Antibody Fv designs against the co-chaperone p23

The target is p23, an Hsp90 co-chaperone, from a grass of the PACMAD clade. The site spans several strands and their adjoining loops, mixing hydrophobic and charged side chains.

Target sequence: MIYAGWLCSPHPSTRWTQHSGFVFIVIEAPAAKDIKCILSPDGHFKFCAMGDDDLSYELDLELFDAINLEESKLTVGPRHITYLIKMADPKWWKRLLKEEGKPPAFLKIDSVSLS

Starting Fv: VH: EVKLHQSGAELVNPGASVKISCKAPGYNFTLYETEWVKQRPGHGLEWIGEIDPFDGTTNYNEKFKDKATFTADTSSNTAYMQLSSLTSDDSAVYYCAKDVLAYWGQGTTVTVSS VL: DIELTQSPSSMYASLGERVTITCKASQDIRGYLNWFQQKPGKSPKTLIYHADKLFDGVPSRFSGSGSGQDYSLIISSLEFEDMGIYYCLQSRSLPYTFGGGTKLELK

Modelled complex:
């Protein structure tokens, strides 16, 4: 989201992978506080936290497909925040985001090495 | 589900080196740093350091920076710790762990003969 | 390095008793404090992460509390299988450091 065309909150480095009908989103947020994380069944994912550098970090992502919120789990670690997301329809996701094209620079794929 | 499996016990001579392996599931291997911990009777638990298998970044506890070397092999989903110039003070159980010590390997006993 | 002082170093307690183990940090660790249980011959097992969050599969009689520098692990009603050694760990700053341990034995 852009406010008045000048500023938006920095995006934390984020990586993702998938396995067995789950998506793993790992957000780099060392010693984060005031963590807010909202996941909607239609695949809308919002994240906000205050980083160790006192900057607000935000993510606002539309995921590839719908998810099962009740079987999904957020884990808060000292250096990473991990969302284990159950796919509503377990299948291979060709990308994390619904939007096609190059992923944002902050979003790093754990390349499907050895698949 | 996270399962960490470490290599077996080692009996080694002073001055030698040993390399301990720690295998994790592929999807989990790159998500988190692999942590290494030393345990001796009477000395409790000591954090040796960590490696991030995603980019190879390491952080060593200064106490162990000249003793331990971490590597990771993403093709085999295995992290390694090498201990060098072994002395009797290095006799201990060594653990690997992931997700900030949430999941632990079974431990590897290293015995340095006197 | 951040030092953790665990108290007591050992204790005896009776079945059904409420047990409290404390961990004091040498500086503010912003709730980045974990609790572990270790039984003889076994790996440590996580009980509590981030000061007060119960790890999956851990019985609800375990709880954690605290903020800043002062943290506690509480067993609301001691059971036989709770005997062992308890450790705290801070993960706010590198190097991560452990408390000295608390040995809990049946009275």
């Amino acid at each position: 989201m852009i406010y008045a065309g000048w500023l938006c909150s920095p995006h934390p480095s984020t990586r993702w992978t998938q396995h067995s009908g789950f998506v793993f989103i790992v957000i780099e947020a060392p010693a984060a506080k005031d963590i807010k994380c909202i996941l909607s069944p239609d695949g809308h994912f919002k994240f906000c936290a205050m980083g160790d550098d006192d900057l607000s970090y935000e993510l606002d992502l539309e995921l590839f497909d719908a998810i099962n919120l009740e079987e999904s789990k957020l884990t808060v670690g000292p250096r990473h925040i991990t969302y284990l997301i159950k796919m509503a329809d377990p299948k291979w996701w060709k990308r994390l985001l619904k939007e096609e094209g190059k992923p944002p620079a902050f979003l790093k794929i754990d390349s499907v090495s050895l698949s | 589900e996270v399962k960490l499996h470490q290599s077996g016990a080692e009996l080694v001579n002073p001055g030698a080196s040993v390399k301990i392996s720690c295998k994790a599931p592929g999807y989990n291997f790159t998500l988190y740093e692999t942590e290494w911990v030393k345990q001796r009777p009477g000395h409790g638990l000591e954090w040796i350091g960590e490696i991030d298998p995603f980019d190879g970044t390491t952080n060593y506890n200064e106490k162990f920076k000249d003793k331990a070397t971490f590597t990771a092999d993403t093709s085999s989903n295995t992290a390694y710790m090498q201990l060098s110039s072994l002395t009797s003070d290095d006799s201990a159980v060594y653990y690997c762990a992931k997700d900030v010590l949430a999941y632990w390997g079974q431990g590897t006993t290293v015995t340095v003969s006197s | 390095d951040i030092e953790l002082t665990q108290s007591p170093s050992s204790m005896y307690a009776s079945l059904g008793e409420r047990v409290t183990i404390t961990c004091k940090a040498s500086q503010d660790i912003r709730g980045y404090l974990n609790w572990f249980q270790q039984k003889p011959g076994k790996s440590p097992k996580t009980l509590i992460y981030h000061a007060d969050k119960l790890f999956d599969g851990v019985p609800s009689r375990f709880s954690g509390s605290g903020s800043g520098q002062d943290y506690s692990l509480i067993i609301s009603s001691l059971e036989f299988e709770d005997m062992g050694i308890y450790y705290c760990l801070q993960s706010r700053s590198l190097p991560y450091t452990f408390g000295g341990g608390t040995k809990l034995e049946l009275k």

Residues are numbered sequentially along each chain, not by an antibody scheme. All structures and effects on binding are computed, not measured.

In the starting model, heavy-chain Tyr27 and Leu31 lie against target Phe24, and heavy-chain Glu33 and Glu50 pair with target Arg79. Heavy-chain Asp52 pairs with target Arg15, while light-chain Arg30 and Arg92 reach the target's own Asp52. This is the first working design, and each new design is built on, and compared with, the best so far.

The first design, heavy-chain Tyr32Ser + light-chain Tyr49Phe, is predicted to weaken binding. The heavy-chain tyrosine only grazes target Arg15 and Thr82, and the light-chain one target Val76. The variant cannot be placed reliably, so contacts do not explain the loss.

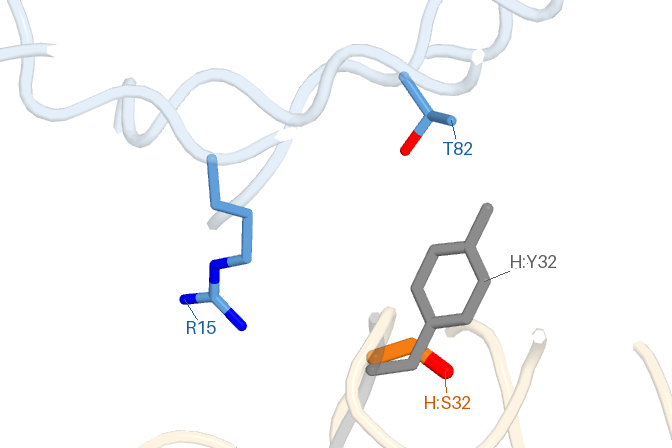
Heavy-chain Tyr32Ser near target Arg15 and Thr82, with the old side chain gray, the new one orange and target residues blue. Each close-up shows one of several predicted models, with close polar atoms joined by dashes; some don't hold up in repeat predictions, and the text doesn't count them.

With heavy-chain Tyr27Asn + Tyr32Gln + Asn59Tyr, predicted affinity falls sharply. No dependable pose emerges. Removing the Tyr27 ring, which rests on target His19 and Phe24, is a plausible cause, though the other edits may contribute.

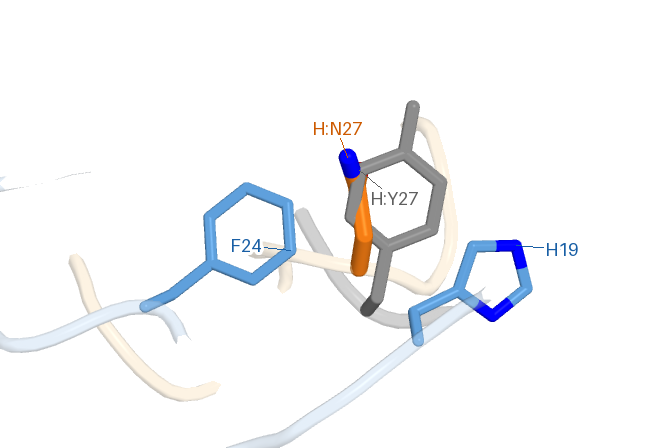
Heavy-chain Tyr27Asn with target His19 and Phe24.

Heavy-chain Glu33Pro + Phe54Leu + light-chain Ser91Asp is predicted to be tolerated, with no clear gain. The pose shifts, and heavy-chain positions 33 and 50 lose their salt bridges to target Arg79. Light-chain Asp91 forms one instead, which may compensate. Heavy-chain Leu54 keeps the phenylalanine's contact with target Lys108 and Asp110, but not Arg15. The starting Fv remains the working design.

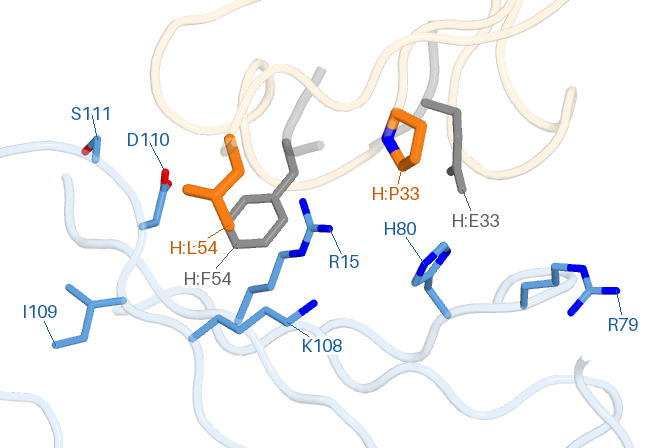
Heavy-chain Phe54Leu and Glu33Pro with target Arg15, Arg79, His80 and Lys108 to Ser111.

Predicted affinity holds steady with heavy-chain Val100Ala + light-chain Tyr49Lys. The alanine still meets target Pro78, and the lysine trades a glancing contact with target Val76 for one with Thr75. Little changes, and neither edit is kept.

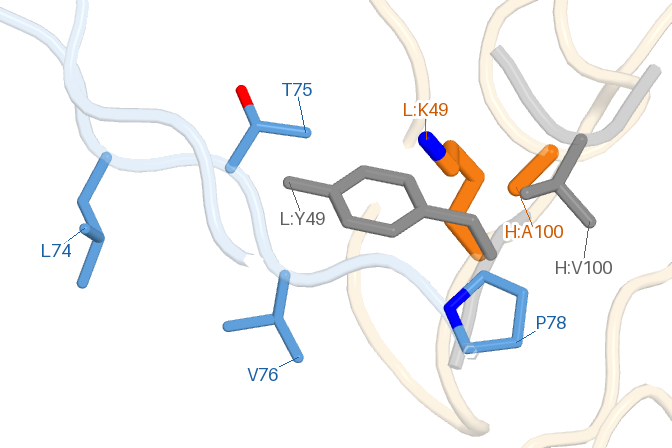
Heavy-chain Val100Ala and light-chain Tyr49Lys with target Leu74, Thr75, Val76 and Pro78.

Heavy-chain Leu31Arg + light-chain Tyr49Phe is predicted to be severely damaging. The leucine sits on target Phe24 and Val26, a hydrophobic patch probably ill suited to a charge. The variant's pose is uncertain, however, and Tyr49Phe has now appeared in two weaker designs.

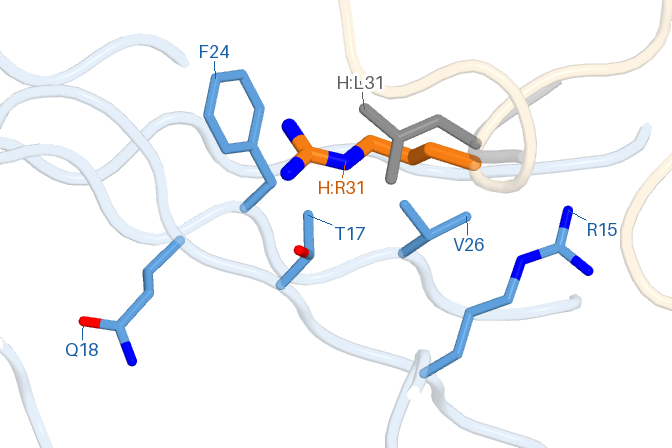
Heavy-chain Leu31Arg, laid onto the earlier design's pose, with target Arg15, Thr17, Gln18, Phe24 and Val26.

With heavy-chain Asp99Glu + light-chain Tyr32Arg, predicted affinity rises. The aspartate has no lasting contact, whereas the longer glutamate hydrogen-bonds to target His80 and the Arg79 backbone. The arginine gives up the tyrosine's hold on target Gly77, Pro78 and the Ala32 backbone, but keeps Ala31 and gains a salt bridge to target Asp52. The pose shifts, bringing heavy-chain Tyr32 onto target Val26 and His80. Either edit could drive the gain, and both enter the working design.

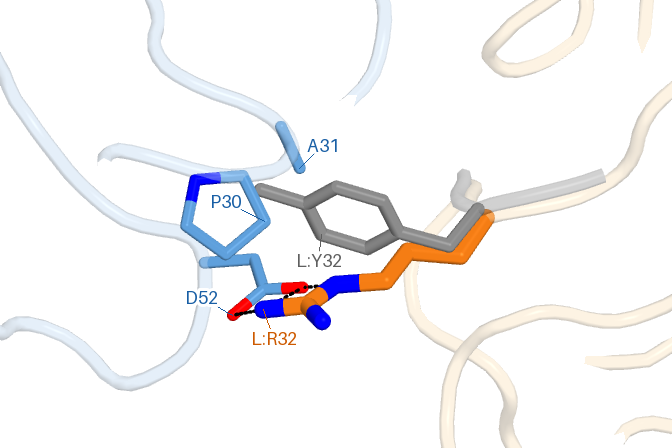
Light-chain Tyr32Arg with target Pro30, Ala31 and Asp52, the old binder laid onto the new pose.

Heavy-chain Tyr32Leu + light-chain His50Tyr is predicted to weaken binding. Both original residues combine packing with a hydrogen bond, the tyrosine to target Thr82 and the histidine to the target's Pro78 backbone. Leucine cannot supply such a bond and tyrosine may be too large to replace histidine, but no trustworthy pose confirms this.

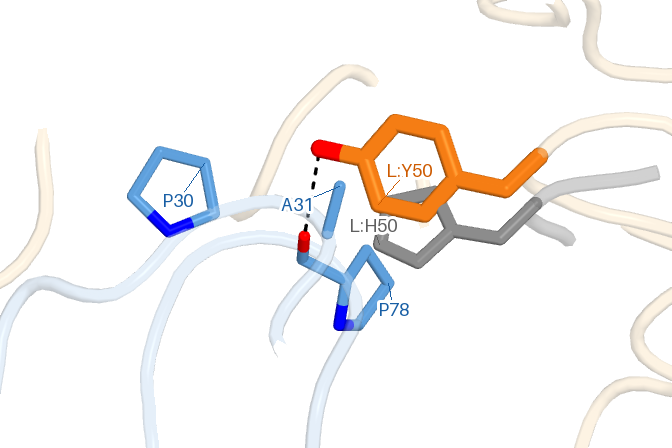
Light-chain His50Tyr with target Pro30, Ala31 and Pro78.

Heavy-chain Val100Leu + light-chain Tyr96Phe is predicted to strengthen binding. Leucine covers target Pro78 and Arg79 as valine does, and phenylalanine, like tyrosine, only brushes Arg79. Light-chain His50 gains contact with target Pro30. A snugger hydrophobic fit is possible, though the contacts say little. Both edits are carried forward.

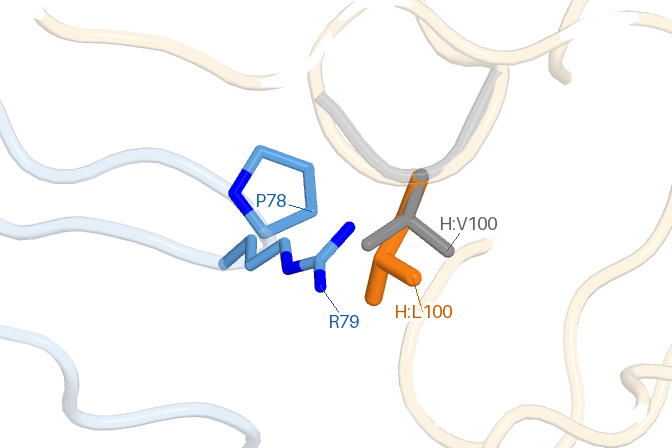
Heavy-chain Val100Leu with target Pro78 and Arg79.

Predicted affinity falls steeply with heavy-chain Leu31Gly + Glu50Leu + Leu100Met. The complex is too uncertain to inspect. Glycine removes the side chain covering target Phe24 and Val26, and leucine cannot replace the salt bridge to target Arg79. Either could be costly, and the methionine's share is unknown.

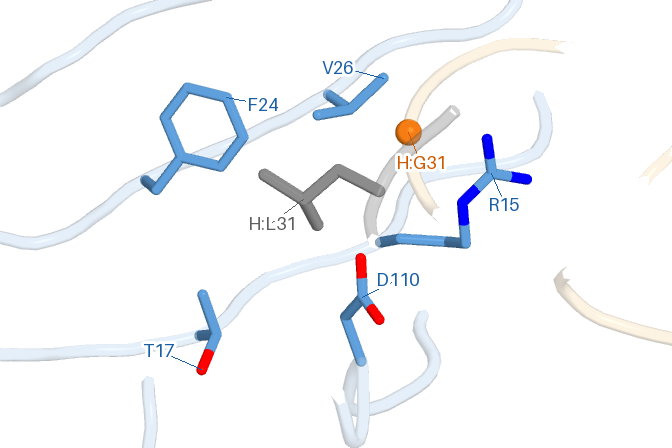
Heavy-chain Leu31Gly with target Arg15, Thr17, Phe24, Val26 and Asp110.

Heavy-chain Leu31Arg + light-chain His50Ser is predicted to be damaging. The arginine still lies on target Phe24 and Val26 and adds Thr82, but loses Arg15 and Thr17. The serine retains only target Ala31, apparently too short to reach the histidine's backbone partners at Ala31 and Pro78 for hydrogen bonding.

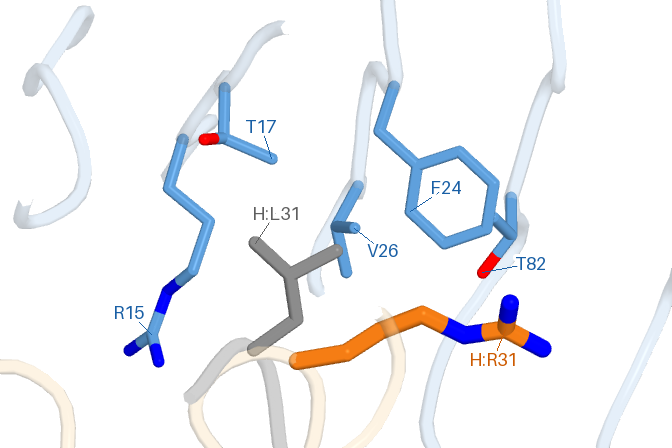
Heavy-chain Leu31Arg with target Arg15, Thr17, Phe24, Val26 and Thr82.

Heavy-chain Asn28Tyr + light-chain Phe55Tyr + Ser91Asp is predicted to be advantageous. Heavy-chain Tyr28 makes no steady contact, light-chain Tyr55 skims target Pro78, and light-chain Asp91 lies near target Arg79 without its earlier salt bridge. The benefit may be indirect, since heavy-chain Thr30 gains hydrogen bonds to target Arg15 and Asp110, and heavy-chain Tyr27 settles on target Phe24. All three edits join the working design.

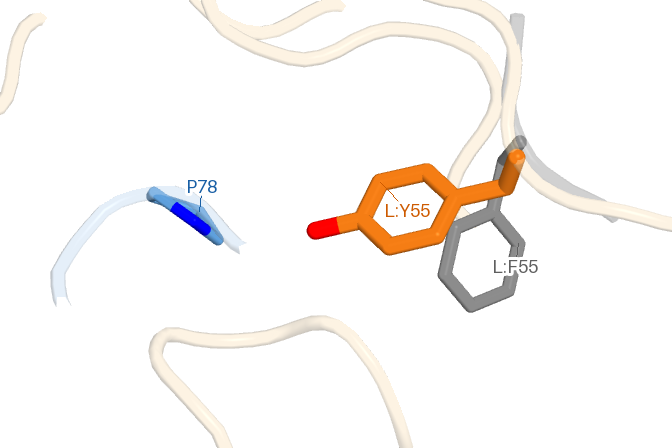
Light-chain Phe55Tyr with target Pro78, the old binder laid onto the new pose.

Light-chain Tyr55Asp + Phe96Trp is predicted to weaken binding greatly. Light-chain Phe96 by now packs against target Arg79, and the bulkier tryptophan hardly reaches it, suggesting a poor fit. The aspartate loses the tyrosine's faint contact with target Pro78, and neighbouring light-chain Asp56 loses its salt bridge to target Lys73.

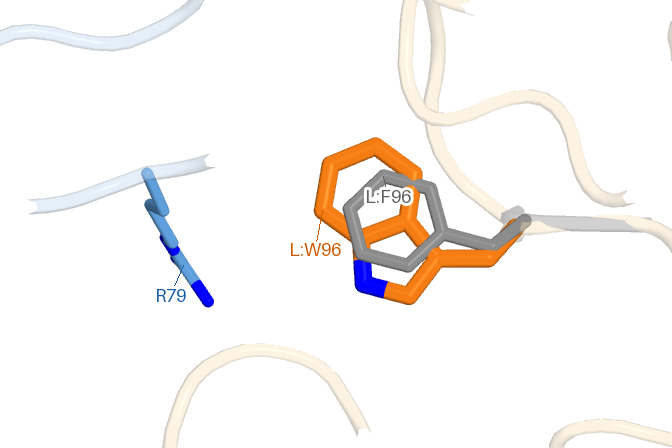
Light-chain Phe96Trp with target Arg79.

With heavy-chain Leu31Trp + light-chain His50Leu, predicted affinity falls. Tryptophan keeps target Phe24 and Val26 and exchanges Thr17 for Thr82 and His80. It may crowd heavy-chain Tyr32, which loses target Val26 and its bond to Thr82. The new leucine keeps target Ala31 but lacks the histidine's packing and hydrogen bond at Pro78.

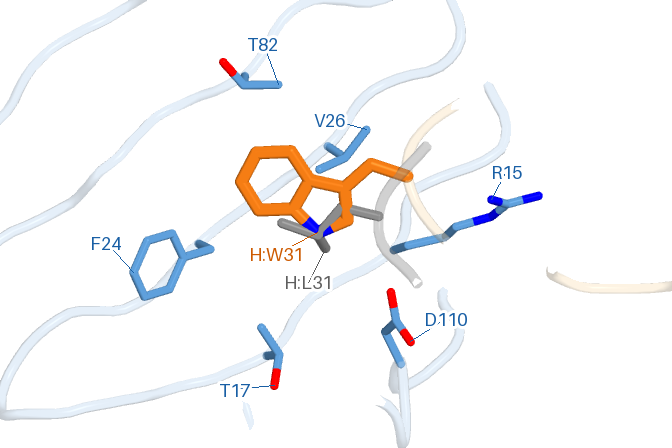
Heavy-chain Leu31Trp with target Arg15, Thr17, Phe24, Val26, Thr82 and Asp110.

Heavy-chain Tyr32Leu + light-chain Arg32Lys + Tyr49Leu is predicted to be highly damaging. The lysine preserves the salt bridge to target Asp52, making the leucines likelier causes. Heavy-chain Leu32 keeps target His80 but loses Val26 and Thr82. Light-chain Tyr49 now spans target Val76 to Pro78 and bonds to the Val76 backbone, whereas leucine there meets only Pro78.

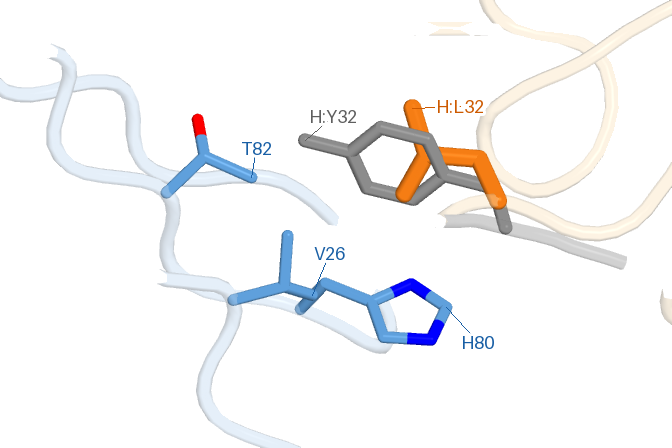
Heavy-chain Tyr32Leu with target Val26, His80 and Thr82.

Predicted affinity rises with heavy-chain Tyr27Trp + light-chain Tyr49Ile. Tryptophan keeps the packing on target His19 and Phe24 and adds a hydrogen bond to His19. Isoleucine gives up the tyrosine's backbone bond but, unlike leucine, still covers target Val76, Gly77 and Pro78, so shape may matter more than that bond. Light-chain Lys53 also gains contact with target Val76. The pair is carried forward, with the credit undivided.

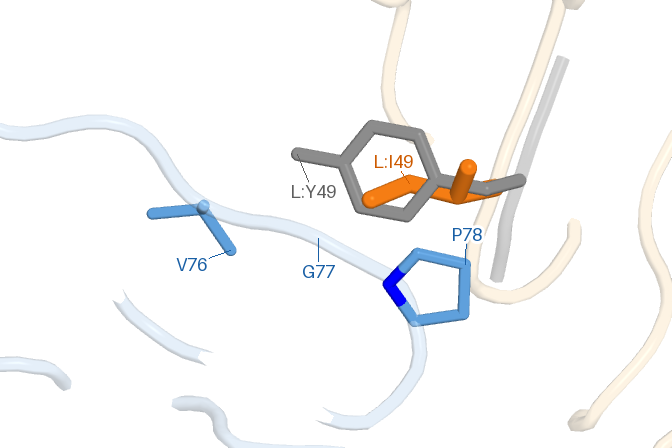
Light-chain Tyr49Ile with target Val76, Gly77 and Pro78.

Heavy-chain Tyr32Ser + Glu99Ile + light-chain His50Met is predicted to weaken binding drastically. The pose shifts, and the serine loses the tyrosine's contacts with target Val26, His80 and Thr82. The methionine moves from the histidine's place at target Ala31 and Pro78 to Val76. Heavy-chain Glu99, by now only grazing target Pro78, gives way to an isoleucine on target Thr75, and heavy-chain Glu35 loses its salt bridge to target Arg79.

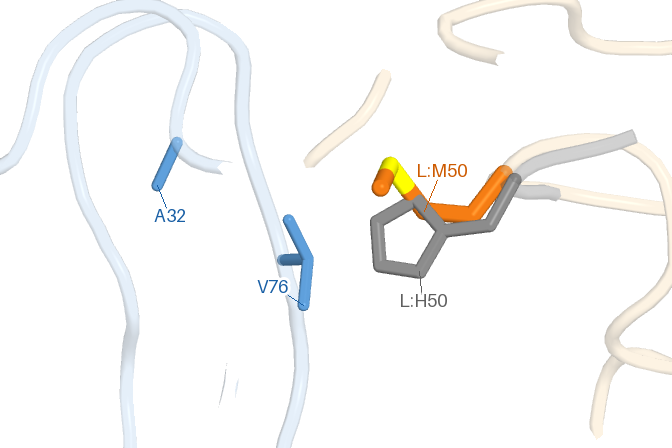
Light-chain His50Met with target Ala32 and Val76, the old binder laid onto the new pose.

The best design overall carries heavy-chain Tyr27Trp + Asn28Tyr + Asp99Glu + Val100Leu and light-chain Tyr32Arg + Tyr49Ile + Phe55Tyr + Ser91Asp + Tyr96Phe. Its predicted affinity is far above the starting Fv's, and its interface is modelled with confidence.

Final Fv: VH: EVKLHQSGAELVNPGASVKISCKAPGWYFTLYETEWVKQRPGHGLEWIGEIDPFDGTTNYNEKFKDKATFTADTSSNTAYMQLSSLTSDDSAVYYCAKELLAYWGQGTTVTVSS VL: DIELTQSPSSMYASLGERVTITCKASQDIRGRLNWFQQKPGKSPKTLIIHADKLYDGVPSRFSGSGSGQDYSLIISSLEFEDMGIYYCLQDRSLPFTFGGGTKLELK

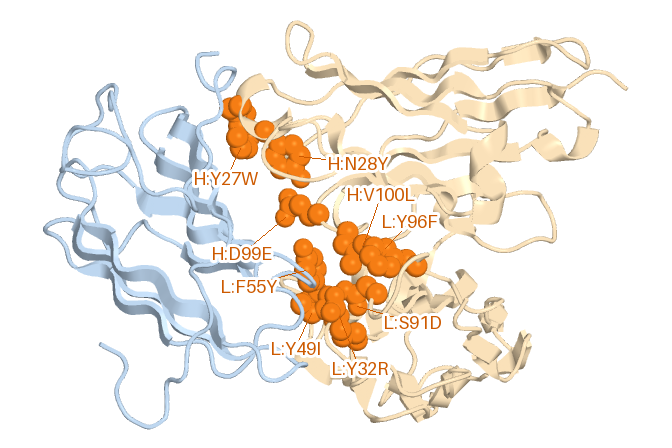
The whole final complex, with the target pale blue, the binder pale orange and side chains that differ from the start as orange spheres.

On the target's strands, the predictions favor a large aromatic at heavy-chain 27 against His19 and Phe24, leucine at heavy-chain 31 against Thr17 and Val26, and tyrosine at heavy-chain 32 to span Val26, His80 and Thr82. Around target Pro78 and Arg79, they favor hydrophobic cover from heavy-chain Leu100 and light-chain Ile49 and Phe96, with light-chain His50 bonding to the Pro78 backbone.

The favored charges complement the target. Heavy-chain Glu33, Glu35 and Glu50 surround target Arg79, and heavy-chain Asp52 meets target Arg15 beside the contacts made by heavy-chain Thr30 and Phe54. Light-chain Arg30, Arg32 and Arg92 face target Asp52 and Asp53.

The predictions argue against replacing heavy-chain Leu31, heavy-chain Tyr32 or light-chain His50, since every design that does so loses predicted affinity. They also caution against a small polar residue at heavy-chain 27, tryptophan at light-chain 96, and removing an acid near target Arg79 without supplying another. Because no edit is tested alone, each preference remains an inference from combinations.